The target was an HPt domain-containing protein from an unclassified Magnetospirillum.

Target sequence: MNTKPQPDPGVRIDALLTAQSGRFREYASEAVAELEGRLAAYRDARHEARSVMHGPLVGCIRDIAASAALYGSPLAFRIATRLRGVAEDSSIPSQADLDAMGMMLADLHQAIDGGCGAERLEGRYMAAA

Starting nanobody, numbered sequentially along the chain: QVQLVESGGGLVRTGGSLRLSCAASGSIIGIPYTKWYRQAPGLQREWIATIFLSGDVLYASSVEGRFTGSRENEETVYLYLNNLEPEDTAVYYCEVYERGTRRSYWGQGTQVTVSS

Predicted starting complex, target first:
Amino acid sequence: MNTKPQPDPGVRIDALLTAQSGRFREYASEAVAELEGRLAAYRDARHEARSVMHGPLVGCIRDIAASAALYGSPLAFRIATRLRGVAEDSSIPSQADLDAMGMMLADLHQAIDGGCGAERLEGRYMAAA
Amino acid sequence: QVQLVESGGGLVRTGGSLRLSCAASGSIIGIPYTKWYRQAPGLQREWIATIFLSGDVLYASSVEGRFTGSRENEETVYLYLNNLEPEDTAVYYCEVYERGTRRSYWGQGTQVTVSS
Repeated sequence: MNTKPQPDPGVRIDALLTAQSGRFREYASEAVAELEGRLAAYRDARHEARSVMHGPLVGCIRDIAASAALYGSPLAFRIATRLRGVAEDSSIPSQADLDAMGMMLADLHQAIDGGCGAERLEGRYMAAA
Repeated sequence: QVQLVESGGGLVRTGGSLRLSCAASGSIIGIPYTKWYRQAPGLQREWIATIFLSGDVLYASSVEGRFTGSRENEETVYLYLNNLEPEDTAVYYCEVYERGTRRSYWGQGTQVTVSS
């Protein structure tokens, strides 16, 4: 008679935390790809197209920030929150605003992927005093 | 690189409908958005719609409610033109943004002619 041993409670908890982190990473990867496309389309667009793109762009950022907060990714949450702030400060972002958003989006992508450089990002996105 | 073929244009009467297709091929890493624009003789290009990777579509006010965009897959999108008017006569282009090259590509366009 073959019965599967029950894992230790600690191993089961670790599996749950790993599953939640993996779920966020999958969601975030797709969402960041969508946001990259929306920002690129916004840069390319003329005035009329931009007026209809701004709200959905901010909405995409807001959803990423909410997911980062829910699934316990503080670095991604801080980056997305600052990105949202720039996007929301003006109904017509300046070229400098768009450049700043592009840099924050690249940082967000790196924070989601992990690896080397994430510690450097922690310093960049520390809360202002 | 990336090649684009627009198709589905033609001659229709006022009130008619057409389905335009845009098919991308070649070395494609990803197409985060595809847009449709048109150009009538002597006029500047006019943005019509942008179709995102998610399938969400944003429209110019001039065509909203009459035109419908859809995405079949990452490389192929459609634009359904309904209740066509003579003012819709133009060459219709799709333009894809390719993520790997970070460049936009477009084809030769497809002619739509709406007669009275």

All structures and effects on binding described here were computed, not measured.

## Candidate 1: K35R

With K35R, the binder was predicted to perform like the starting design, which remained the reference. In CDR1, K35 had formed a salt bridge with target D44, whereas arginine hydrogen-bonded to the backbone of target A41. Binder Y33 gained a hydrogen bond to D44 but lost contact with target G37, and binder E95 no longer lay near the like-charged D44. These changes may have cancelled out.

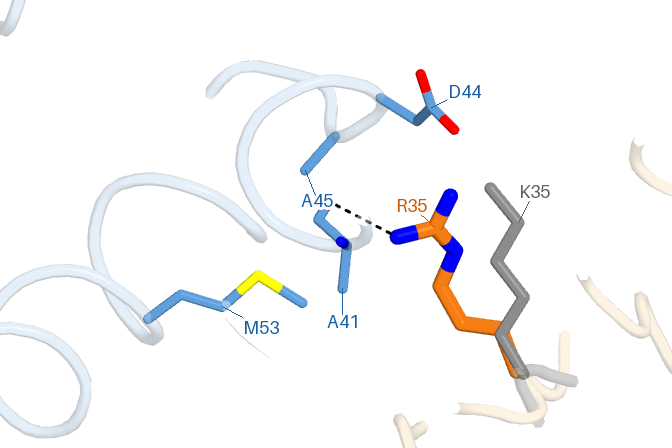
K35R beside target A41, D44, A45 and M53, with the old side chain gray, the new one orange and target residues blue. Only one of the repeated predictions is pictured each time, with dashes for its possible hydrogen bonds; the text goes by what most predictions agree on, which may be fewer bonds.

## Candidate 2: D56L

The computed affinity of the D56L variant fell far below that of the reference. D56, in CDR2, had formed a salt bridge with target R38. Leucine is similar in size but uncharged, and no reliable complex was obtained, suggesting that the charge pair mattered.

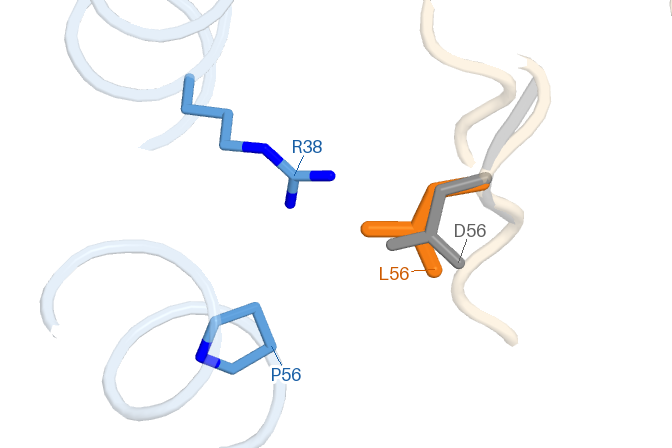
D56L overlaid on the reference pose, with target R38 and P56.

## Candidate 3: D56R

The D56R mutant was expected to bind much less avidly than the reference. Its position on the target was uncertain, but a positive side chain facing target R38 would presumably have exchanged attraction for repulsion.

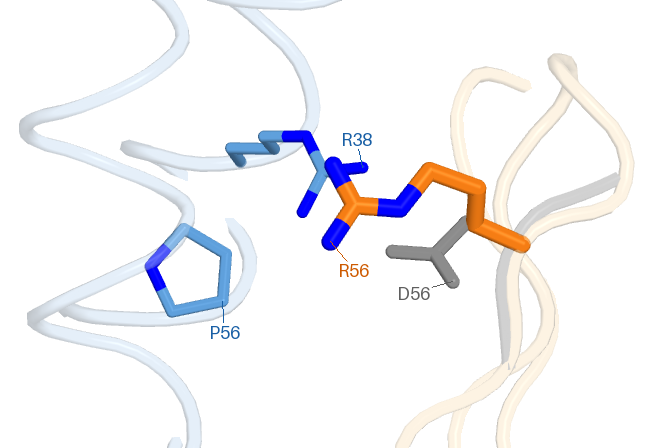
D56R overlaid on the reference pose, with target R38 and P56.

## Candidate 4: D56Q

Carrying D56Q, the binder was severely impaired in predicted binding and had no well-defined placement. Glutamine can form hydrogen bonds but lacks the charge to pair with target R38. Together, the three replacements implied that position 56 needed a negative charge.

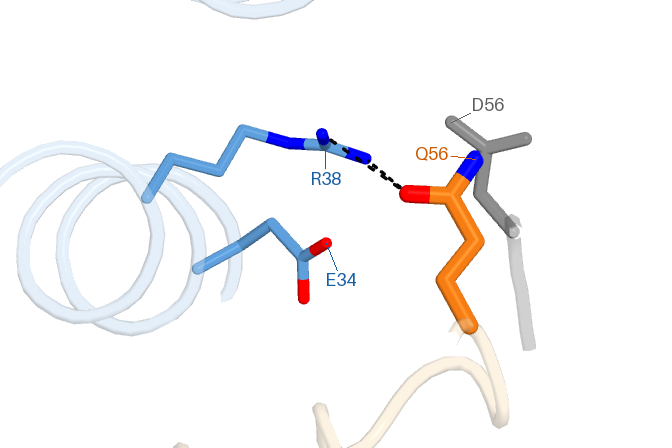
D56Q with target E34 and R38.

## Candidate 5: Y33K

When Y33K was assessed, the modelled binder fell far short of the reference. The CDR1 tyrosine had lain against target G37, A40 and A41, and with lysine no dependable pose emerged. This small-residue, largely nonpolar stretch of helix probably offered little to compensate a buried charge.

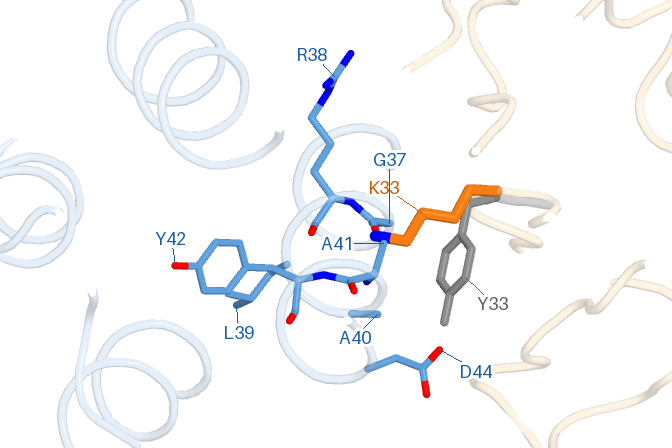
Y33K overlaid on the reference pose, with target residues G37 through Y42 and D44.

## Candidate 6: F52D

In silico, the affinity of the F52D variant declined sharply. The ring of F52, in CDR2, had rested against target R38 and A41, and the variant could not be placed with confidence. Although aspartate might pair with arginine, this position seemed to need a broad hydrophobic surface.

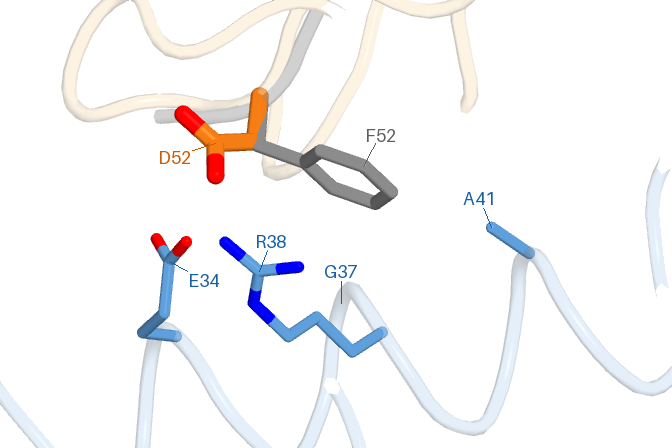
F52D overlaid on the reference pose, with target E34, G37, R38 and A41.

## Candidate 7: L58E

The L58E mutant was predicted to bind far more weakly than the reference. L58, in CDR2, had touched the hydrophobic target residues V52 and M53. No trustworthy arrangement was found with glutamate, whose charge would be costly to strip of water against such a patch.

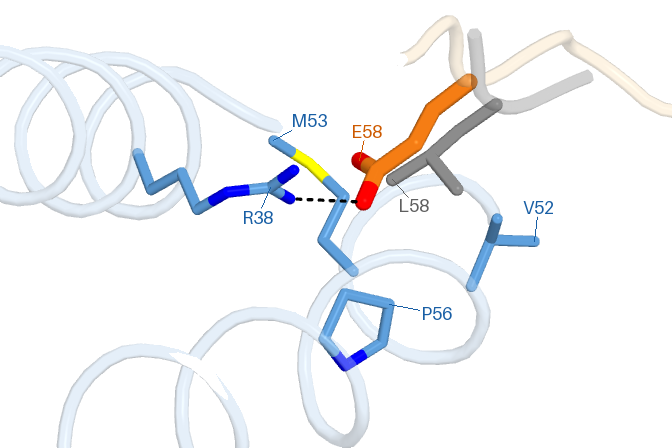
L58E with target R38, V52, M53 and P56.

## Candidate 8: L58N

With L58N, computed binding was greatly impaired, and the complex was again poorly defined. Asparagine is neutral and close to leucine in size, so polarity itself appeared unwelcome beside target V52 and M53.

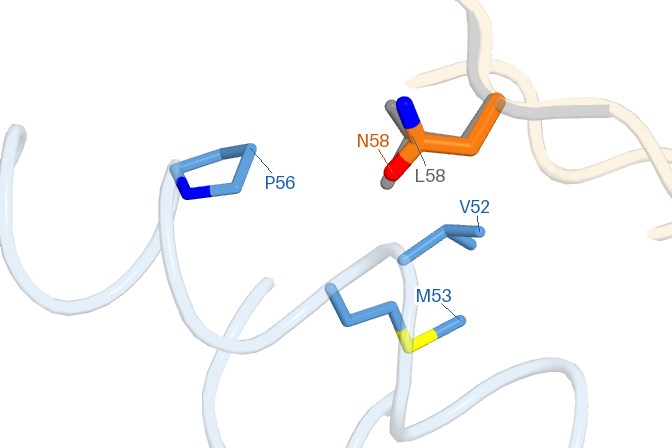
L58N overlaid on the reference pose, with target V52, M53 and P56.

## Candidate 9: L58Y

The L58Y binder underperformed the reference in the predictions. Tyrosine kept the contact with target M53, lost V52, touched A41 and hydrogen-bonded to R38, while the whole binder shifted. Binder S54 and Y97 gained hydrogen bonds to target R38 and E36, respectively. However, binder P32 moved from target G37 to A33, and binder Y33 left target A40 and A41. The larger ring may have displaced the binder at a cost that the new bonds did not repay.

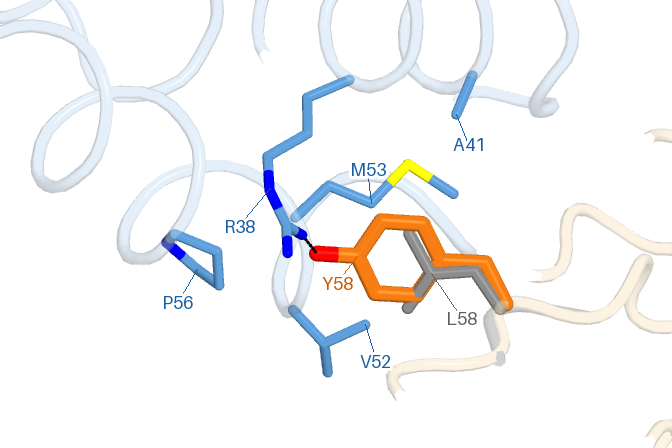
L58Y with the previous binder overlaid on the new pose, showing target R38, A41, V52, M53 and P56.

## Candidate 10: Y33V

The predicted affinity of the Y33V variant improved over the reference, and it became the new reference. Valine touched only target G37, giving up A40 and A41, and binder L58 lost contact with target V52. In CDR3, however, Y97 gained packing and a hydrogen bond with target E36, and R99 reached target A33. A compact, nonpolar residue at position 33 may have let this loop settle against the helix.

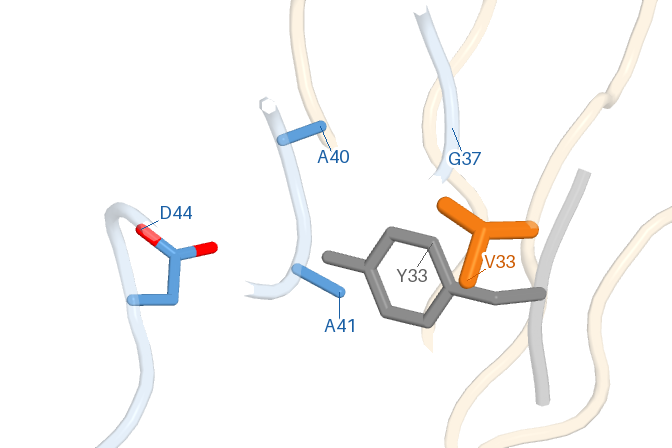
Y33V with target G37, A40, A41 and D44.

## Candidate 11: Y97F

Introduced into the Y33V reference, Y97F was expected to weaken binding greatly. Binder Y97 had lain against target E36 and A40 and hydrogen-bonded to E36, whereas phenylalanine retained only A40. Because the two side chains differ by just a hydroxyl, that group's bond to E36 was the likely source of the difference.

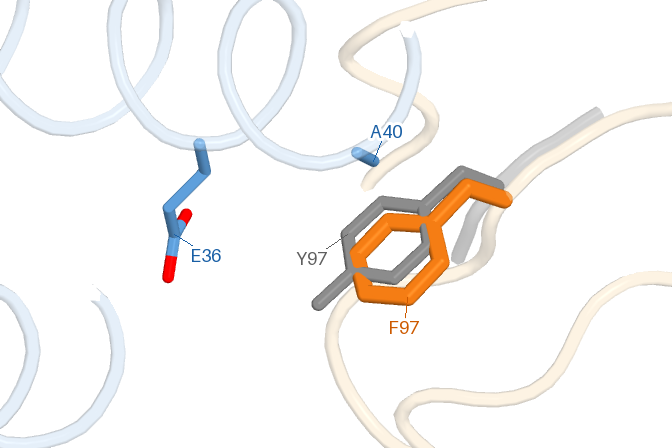
Y97F with target E36 and A40.

## Candidate 12: Y97E

Carrying Y97E, the binder was far poorer than the reference in modelled binding and yielded no credible pose. Glutamate removed both the ring that had covered target A40 and the hydrogen-bond donor for target E36, which it would probably also have repelled.

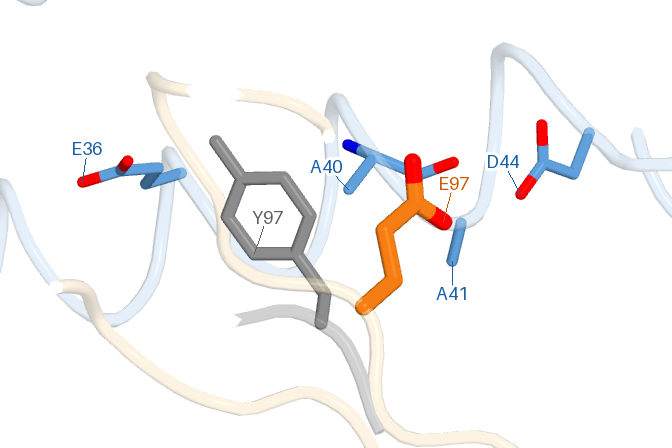
Y97E overlaid on the reference pose, with target E36, A40, A41 and D44.

## Candidate 13: L58A

On assessment of L58A, the binder was predicted to outperform the reference, and the design with both Y33V and L58A was carried forward. Alanine preserved leucine's contact with target M53, which binder T50 and F52 now also touched. Framework residue S61 gained a backbone hydrogen bond with target E48. A smaller side chain plausibly let its neighbours approach while keeping the site nonpolar, consistent with the poorer results for polar or bulkier residues here.

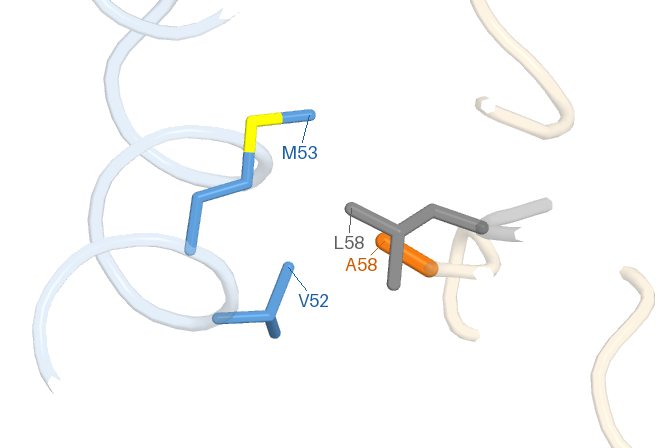
L58A with target V52 and M53.

## Candidate 14: Y97F with V33 and A58

In the new reference, Y97F caused a steep decline in computed affinity. Phenylalanine again kept target A40 and lost E36, and this time the binder shifted. The salt bridge from binder K35 to target D44, the contact of binder F52 with target M53, and the backbone hydrogen bond between binder L53 and target E34 all disappeared. The hydroxyl thus seemed to help hold the wider interface in place.

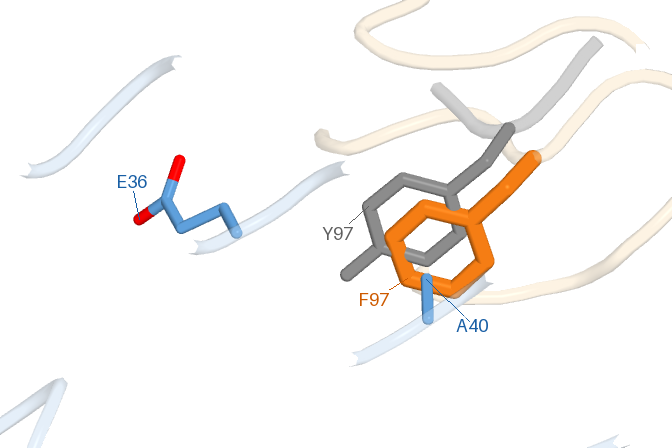
Y97F in the design carrying V33 and A58, with target E36 and A40.

## Candidate 15: V33F

The V33F mutant was predicted to bind much less avidly than the reference, and its placement remained unresolved. Valine had fitted against target G37, where a ring may have crowded the interface. Tyrosine had been tolerated here in the starting design, however, so size alone did not explain so large a loss.

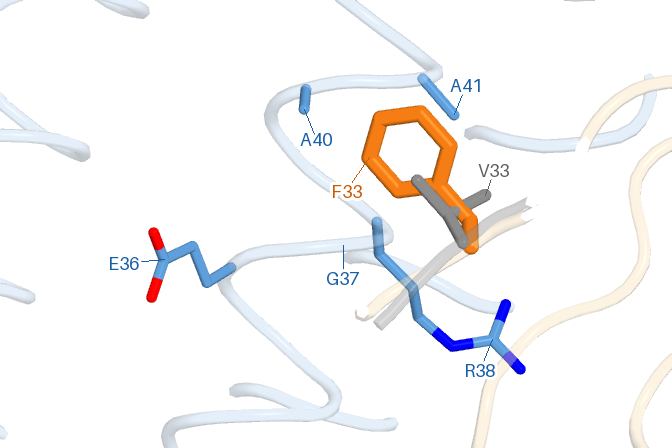
V33F overlaid on the reference pose, with target E36, G37, R38, A40 and A41.

## The final design

The best design overall carried Y33V and L58A. It had a confidently modelled interface and was predicted to bind far better than the starting nanobody.

Final sequence: QVQLVESGGGLVRTGGSLRLSCAASGSIIGIPVTKWYRQAPGLQREWIATIFLSGDVAYASSVEGRFTGSRENEETVYLYLNNLEPEDTAVYYCEVYERGTRRSYWGQGTQVTVSS

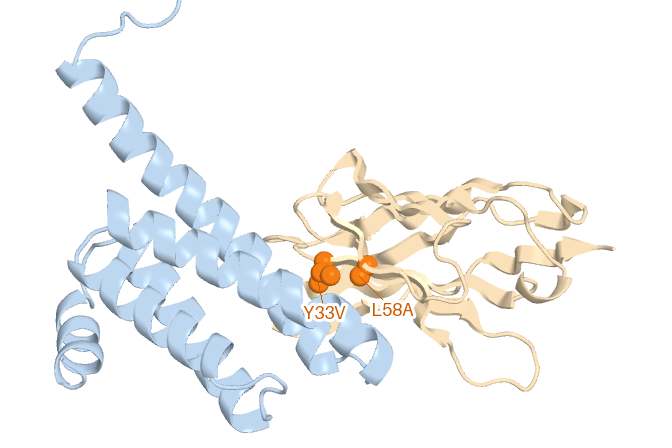
The final complex, with the target pale blue, the binder pale orange and the side chains differing from the start as orange spheres.

## What the predictions favored

Against this largely helical site, the predictions favored three binder side chains in particular: a negative charge at position 56 for target R38; a hydrophobic ring at 52 against target G37, R38, A41 and M53; and tyrosine at 97, covering target A40 and donating a hydrogen bond to E36. Small nonpolar residues did best at 33, facing target G37, and at 58, facing target M53. Lysine and arginine served about equally at 35, near target D44.

Further contacts in the final model were not tested by replacement. Binder L53 and S54 hydrogen-bonded to target E34, S61 bonded to target E48, and R99 formed a salt bridge with target E36. Binder P32 touched target G37, while W47 and T50 touched target M53.

The predictions disfavored neutral or positive residues at binder position 56, aspartate at 52, loss of the hydroxyl at 97, lysine or phenylalanine at 33, and polar or bulky residues at 58. Overall, they favored keeping the specific polar partnerships and trimming the side chains at 33 and 58, which appeared to let the surrounding residues reach the target.